Scientist: The target is a bacterial DUF1643 domain-containing protein, with this sequence: MQRIDLSLTMSSLQPWRHSEARFSPCGAYRYRLWRIWGEGEPQRRLCMIMLNPSTADEFKNDPTVERCCRRARMWGYDRLDVVNIFALRSTDPQGLYLCDDPVGEDNDAAILEAAREADLAVAAWGNHGRLGGRGGHVLAMLKSAGVELHAFKLSQVGEPVHPLYQPYSALPQPL

The starting minibinder is: QELSPEEAALKRQSELADAAIDEFPETGIELEEEELPITLGEMVVRKYGMTVEEAMSFFGLSPEHQEELRRRLAQ

Structure prediction before any mutation:
């Protein structure tokens, strides 16, 4: 893992140069969102694997993605990929419990692709990851694929904590 | 470079939240993950000038936590 130099004085983030999002055809699922700040190739890539999409898209951040973008730049990454263990777009985690398929048909593939391409992959989905054993499934899948996952820390119930509440000085560690 | 009002609000809220999140470890208080949003929400409102509505939205408070935040701030 490349050494990361953190600075809290990076509050004046540069706009990304490019961003895209991959949605299901019906729009109910967001499988992948990415931001690119670097010019040319190769890019240093951070992958954040969180719970489920809220309101961010290729044009705008929500609070979580805003802090993830700042982390990516402070840590020296040229590209951020956001994927989620549930692809269902919902601003309320209870929506995950009410939906027959909160994961989404293409979500395992999207997670695997983004995590394999990343220079650092961070698990950060919180305690709701226990729904349907989904967190455990994603961990097993990525381990089987040879992906080295990191996390800020594990909660008391054993899930990797969500990044919104973590200080920028917190660095992810190998799981 | 000009930010939309929405973008400017998010940047300001993120800076206020950053201050609270950085201060919280110094308190020495250990909280479960489920308790962090309400405690940080209270801190940003009381100490850092975020409005109650902004804090509830920024930290994604559940309806139960929104009611509790209002209750705490009424004291």
């Amino acid at each position: 893992m490349q050494r990361i130099d953190l600075s809290l004085t990076m509050s004046s983030l540069q706009p990304w140069r490019h961003s895209e999002a991959r949605f299901s055809p019906c729009g109910a699922y967001r499988y992948r969102l990415w931001r690119i700040w670097g010019e040319g190739e190769p890019q240093r890539r951070l992958c954040m694997i969180m719970l489920n999409p809220s309101t961010a898209d290729e044009f705008k951040n929500d609070p979580t993605v805003e802090r993830c973008c700042r982390r990516a730049r402070m840590w020296g990454y040229d590209r951020l990929d956001v994927v989620n263990i549930f692809a269902l777009r919902s601003t309320d985690p209870q929506g995950l419990y009410l939906c027959d398929d909160p994961v989404g048909e293409d979500n395992d593939a999207a997670i695997l692709e983004a995590a394999r391409e990343a220079d650092l992959a961070v698990a950060a989905w919180g305690n709701h990851g226990r729904l349907g054993g989904r967190g455990g499934h994603v961990l097993a899948m990525l381990k089987s694929a040879g992906v080295e996952l990191h996390a800020f820390k594990l909660s008391q119930v054993g899930e990797p904590v969500h990044p919104l509440y973590q200080p920028y000085s917190a660095l992810p560690q190998p799981l | 470079q000009e930010l939309s009002p929405e973008e400017a609000a998010l940047k300001r809220q993120s800076e206020l939240a950053d201050a609270a999140i950085d201060e919280f470890p110094e308190t020495g208080i250990e909280l479960e993950e489920e308790e962090l949003p309400i405690t940080l929400g209270e801190m940003v409102v009381r100490k850092y000038g975020m409005t109650v509505e902004e804090a509830m939205s920024f930290f994604g408070l559940s309806p139960e936590h929104q009611e509790e935040l209002r209750r705490r701030l009424a004291q």

Colleague: All the structures and binding effects here are computed, so however plausible they sound, none is a measurement.

Scientist: What happens with E6I+D22P, in the binder's first helix?

Colleague: It is predicted to be strongly deleterious. Binder Glu6 only grazes target Lys60, and Asp22 only grazes target Pro167 and Tyr168, yet the candidate has no reliable docked arrangement. Proline lacks a backbone NH and may distort the helix, though the mutations aren't tested separately.

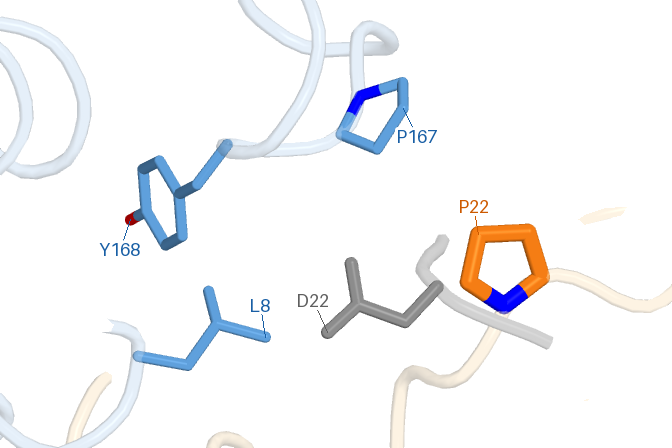
D22P, laid onto the earlier design's pose near target Leu8, Pro167 and Tyr168, with the old side chain gray, the new one orange and target residues blue. In every panel, a dashed line is a polar contact in that particular model; a bond that most other predictions lack is treated as absent in the text.

Scientist: And L40F+F58V, in the second and third helices?

Colleague: That scores far below the starting design. Binder Phe40 rests against target Tyr165 as leucine does, but Val58 hardly reaches target Pro63 and Leu164, which Phe58 covers. The smaller side chain probably leaves a hydrophobic gap, although the bulkier Phe40 could also contribute.

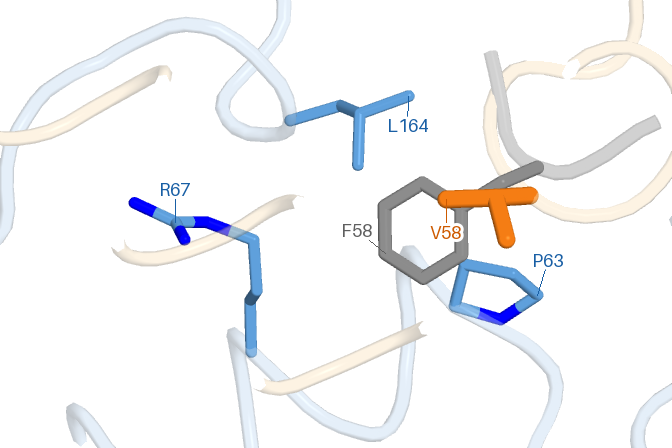
F58V with target Pro63, Arg67 and Leu164.

Scientist: How does D18Y fare, in the first helix?

Colleague: It comes out far behind in the prediction. Binder Asp18 forms salt bridges with target Arg67 and Arg70, and both touches and hydrogen-bonds to Tyr168. With tyrosine, the binder can't be placed with confidence. I infer that these arginines favor a compact, negatively charged partner over a large neutral ring.

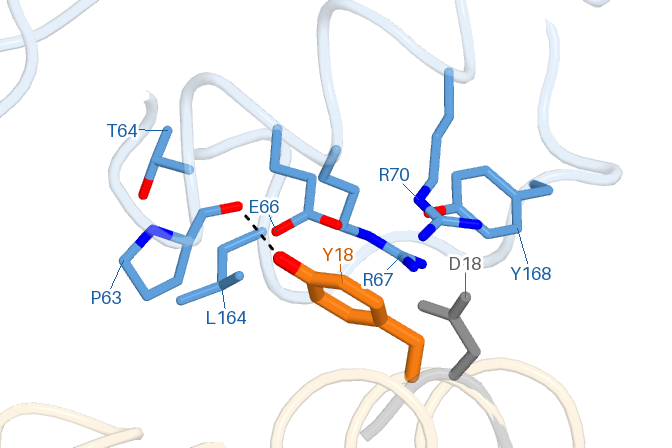
D18Y among target residues including Arg67, Arg70 and Tyr168.

Scientist: What about I21M+F58M?

Colleague: The pair scores far below the starting design. Binder Met21 keeps isoleucine's contacts with target Arg67, Gln166 and Pro167 and adds Tyr165, while Met58 holds Pro63 but loses Leu164. The binder shifts, and its Asp18 loses the Arg70 salt bridge. Flexible methionines may position the helices less well than a branched chain and a ring.

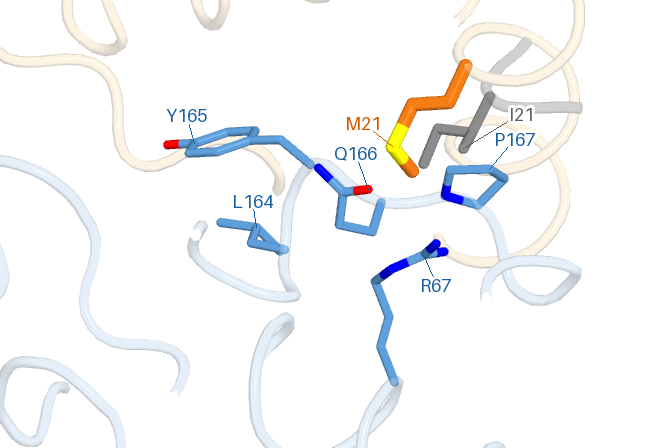
I21M with target Arg67, Tyr165, Gln166 and Pro167.

Scientist: What does E15V+F58Y do?

Colleague: It is predicted to be deleterious. Binder Glu15 just brushes target Ser11, whereas Val15 meets Leu6 and Thr9. Tyr58 lies against target Pro63 and Leu164, like phenylalanine. Those contacts don't explain the decline, though a hydroxyl might be unwelcome in that nonpolar patch.

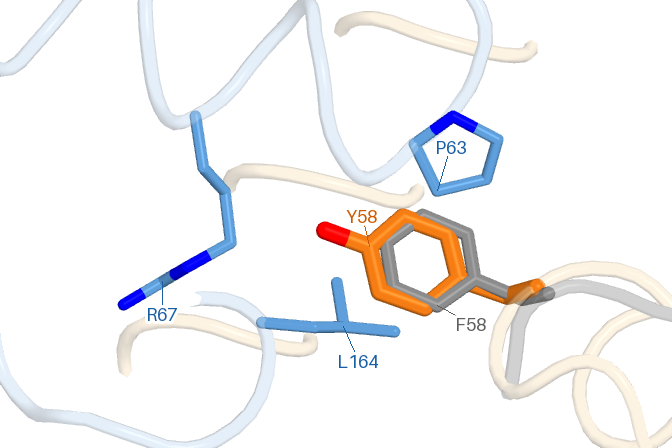
F58Y with target Pro63, Arg67 and Leu164.

Scientist: And L10K+P37L, in the first and second helices?

Colleague: That falls far behind in the prediction. Binder Leu10 normally nestles against target Asn61, Asp62, Pro63 and Glu66, and Pro37 against target Tyr165. With both replaced, no dependable complex emerges. Either a charge at a close-fitting site or the loss of proline's ring could be responsible.

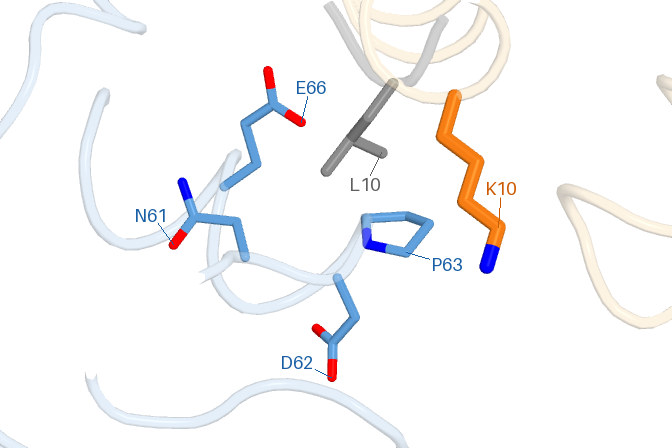
L10K with target Asn61, Asp62, Pro63 and Glu66.

Scientist: How about K11E+P25A, both in the first helix?

Colleague: This candidate scores above the start and becomes the working design. Binder Lys11 skims target Ser11, while Glu11 contacts Leu13. Ala25 retains proline's contact with target Pro167. In the binder's loop, Glu30 gains a salt bridge to target Lys153, and Glu33 a hydrogen bond to Asn127. Alanine may suit the helix and glutamate the nearby arginines, but neither can be credited alone.

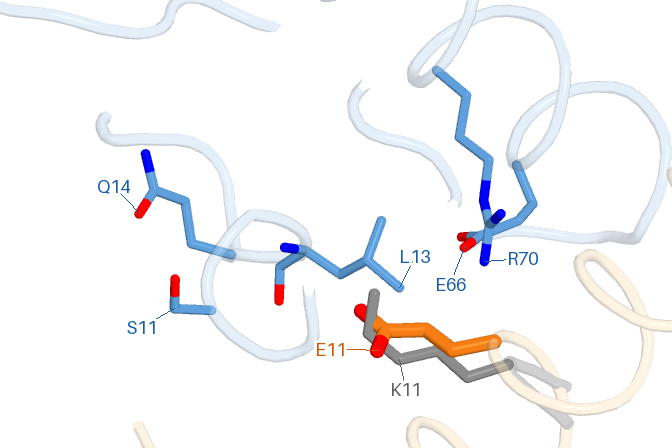
K11E with target Ser11, Leu13, Glu66 and Arg70.

Scientist: What comes of D22E+E32D?

Colleague: It is predicted to be beneficial, and both mutations are carried forward. Where binder Asp22 hardly reaches the target, the longer Glu22 leans on Pro167 and hydrogen-bonds to Ser169. In the loop, Asp32 gives up a faint contact with target Gln156. Binder Ser14 also gains a hydrogen bond to target Tyr168. Glutamate's reach is a plausible cause, though it isn't isolated.

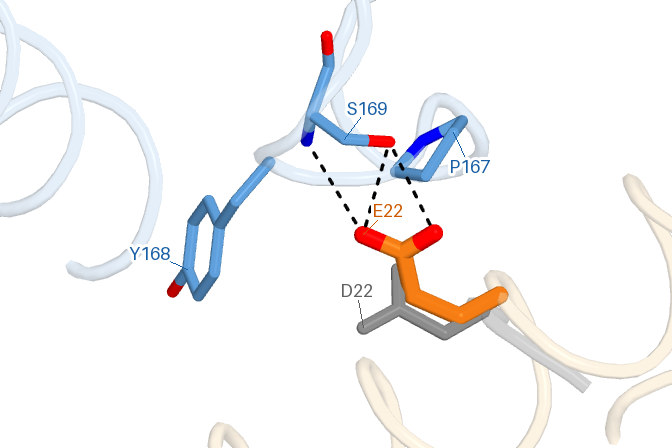
D22E with target Pro167, Tyr168 and Ser169.

Scientist: And S14G+E33Q?

Colleague: It scores below the working design. Binder Gly14 has no side chain to keep serine's hydrogen bond to target Tyr168, and glycine tends to loosen helices. In the loop, Glu33 touches target Gly126 and Asn127 and bonds to the latter's backbone, whereas Gln33 contacts Val161 instead. Either loss could matter.

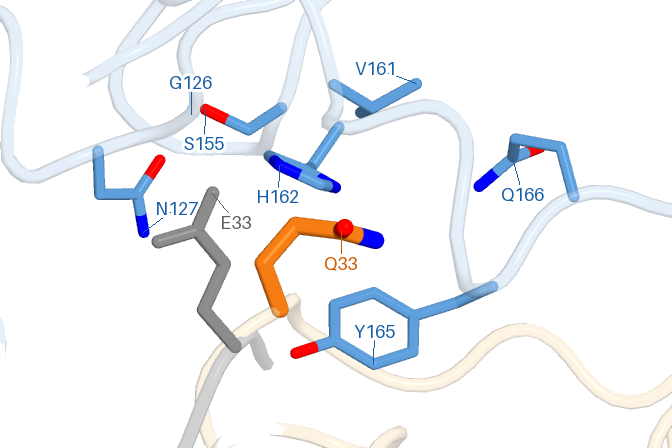
E33Q with target residues including Gly126, Asn127 and Val161.

Scientist: What does S14T do?

Colleague: It comes out ahead in the prediction and joins the working design. Binder Thr14 trades serine's hydrogen bond to target Tyr168 for close contact with Glu66 and Arg70. Binder Asp18 recovers its Arg70 salt bridge and its bond to Tyr168, and Ile21 settles against target Arg67. The extra methyl group probably fills space and helps seat the helix.

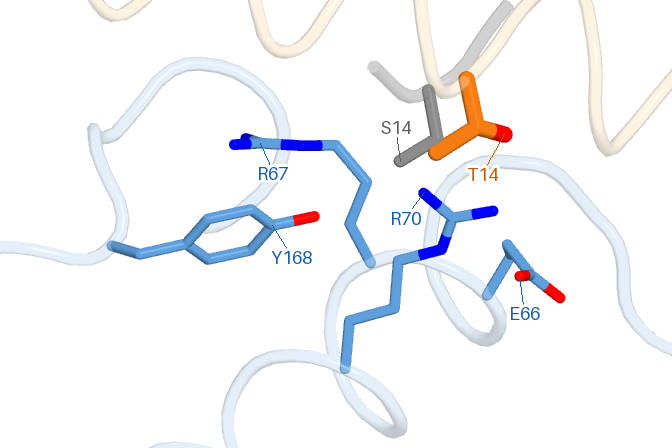
S14T with target Glu66, Arg67, Arg70 and Tyr168.

Scientist: And L10Q?

Colleague: That mutation is predicted to be deleterious. Binder Gln10 hydrogen-bonds to the backbone of target Asn61 and still touches Asp62, but loses leucine's contacts with Pro63 and Glu66. The new bond apparently doesn't repay the lost nonpolar fit. Even polar residues like these offer carbon surfaces that a leucine can cover.

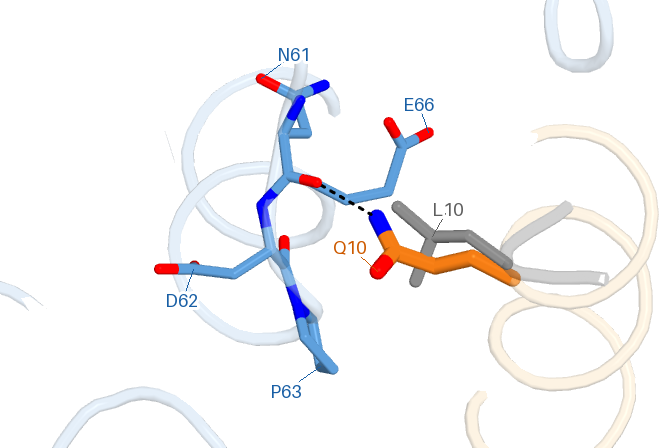
L10Q with target Asn61, Asp62, Pro63 and Glu66.

Scientist: What about L10K+A25Y?

Colleague: It comes out behind the working design in the prediction. Binder Lys10 makes no lasting contact with the target, despite the acidic Asp62 and Glu66 around leucine's site. Tyr25 touches target Pro167 as alanine does, and binder Ile21 loses Arg67. Given the glutamine result, losing leucine is the likelier cause.

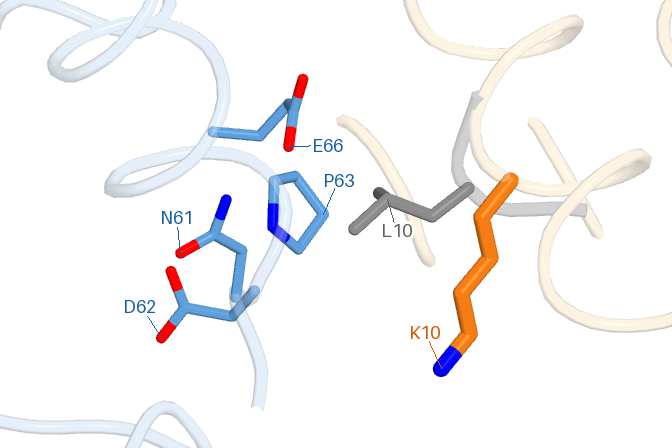
L10K beside target Asn61, Asp62, Pro63 and Glu66.

Scientist: How does E7D+E15D fare, in the first helix?

Colleague: It is predicted to be neutral, so the working design stays. Binder residue 7 merely swaps a glancing contact with target Phe59 for one with Lys60. Asp15 forms a salt bridge with target Arg70, which Glu15 only brushes. That arginine already pairs with binder Asp18, so another acid may add little.

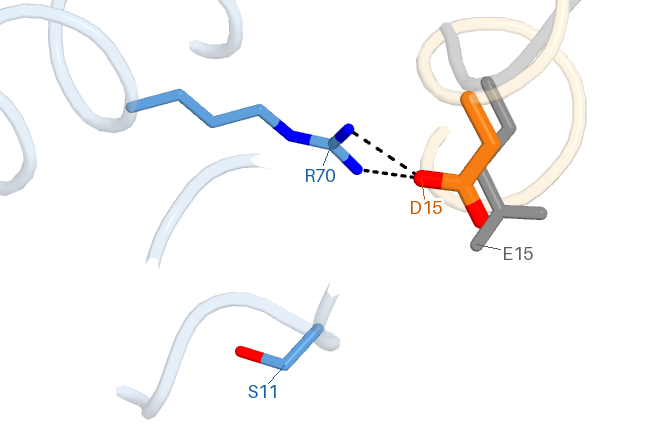
E15D with target Ser11 and Arg70.

Scientist: And E11D+E34N?

Colleague: It scores about level with the working design and isn't kept. Binder Glu11 only skirts target Ser11 and Arg70, while Asp11 hydrogen-bonds to Ser12 and forms a salt bridge with Arg70. It also approaches the negative target Glu66, so attraction and repulsion may cancel. In the loop, Asn34 drops a marginal contact with target Asn127.

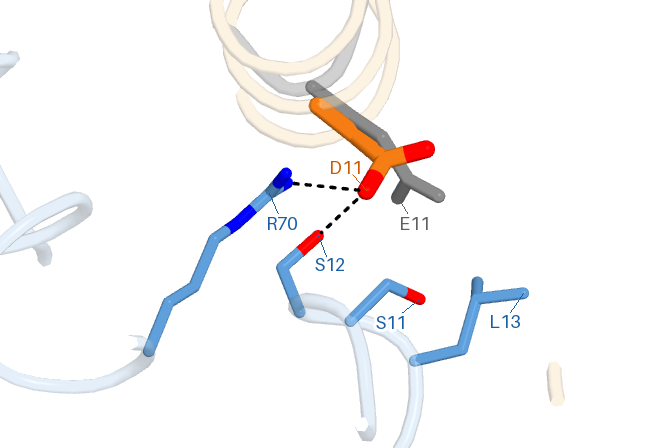
E11D with target Ser11, Ser12, Leu13 and Arg70.

Scientist: What happens with L10Y+E22G?

Colleague: The prediction puts it far behind the working design. Binder Tyr10 touches target Asp62, Pro63 and Glu66 and bonds to the Asp62 backbone, but loses Asn61. Gly22 scarcely meets target Pro167 and lacks glutamate's hydrogen bond to the Tyr168 backbone. The ring may fit poorly, glycine may weaken the helix, or both.

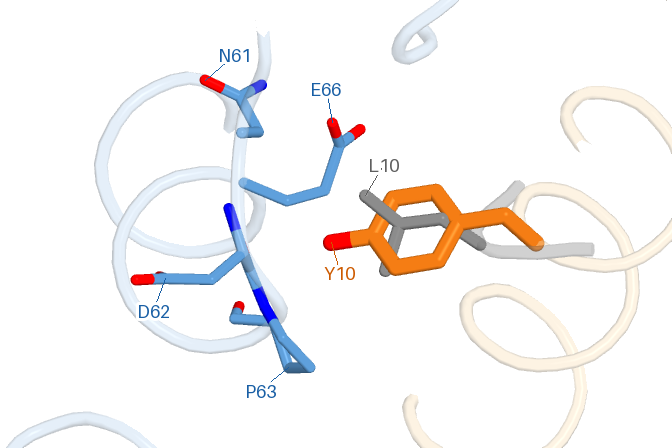
L10Y with target Asn61, Asp62, Pro63 and Glu66.

Scientist: And L10M?

Colleague: It is predicted to be neutral, and leucine stays. Binder Met10 loses target Asn61 but still covers Asp62, Pro63 and Glu66. Set beside glutamine, that suggests a medium-sized nonpolar side chain is what counts here.

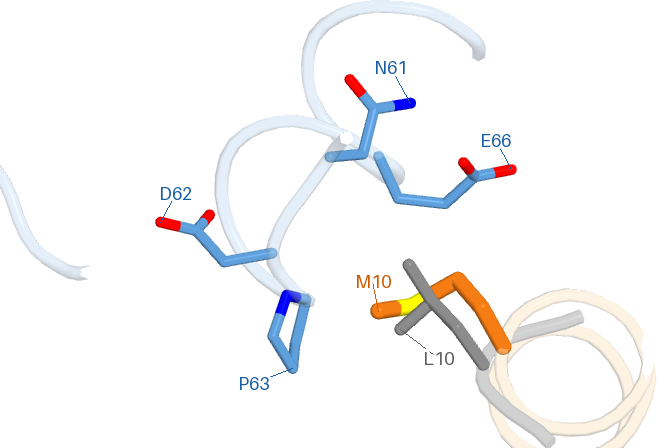
L10M with target Asn61, Asp62, Pro63 and Glu66.

Scientist: Which design is best overall?

Colleague: The one carrying K11E+S14T+D22E+P25A+E32D. It scores far above the start, with a confidently predicted interface. Its sequence is: QELSPEEAALERQTELADAAIEEFAETGIELDEEELPITLGEMVVRKYGMTVEEAMSFFGLSPEHQEELRRRLAQ

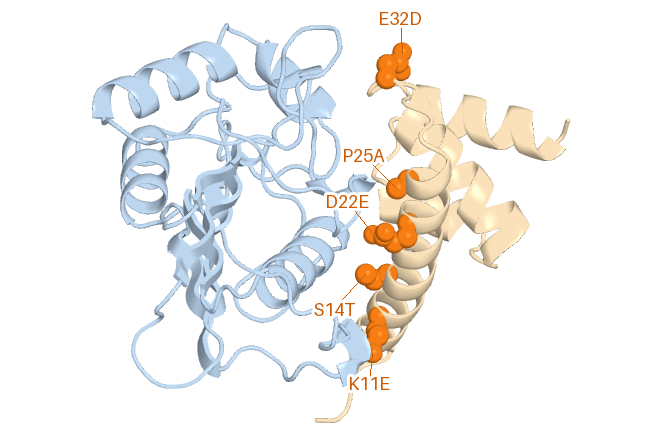
The whole final complex, with the target pale blue, the binder pale orange and side chains that differ from the start as orange spheres.

Scientist: So what does this target want from a binder?

Colleague: Along the binder's first helix, the predictions favor leucine or methionine at 10 over target Pro63 and its neighbors, threonine at 14 against Glu66 and Arg70, and aspartate at 18 pairing with Arg67 and Arg70. Further along, binder Ile21, Glu22 and Ala25 surround target Pro167, though they are only tested in paired mutations.

In the binder's loop, the favored design has Glu30 pairing with target Lys153 and Glu33 bonding to Asn127. Nonpolar binder residues Leu36, Pro37, Leu40 and Phe59 gather around target Tyr165, while Phe58 covers Pro63. Every candidate replacing Phe58 scores lower, although each carries another mutation too.

The predictions argue against glutamine or lysine at binder position 10, against trading Asp18 for a bulky neutral ring and, more tentatively, against putting proline or glycine into the first helix. Extra salt bridges to target Arg70 bring no predicted gain, so the modelled preference is for a snug fit around the existing charge pairs.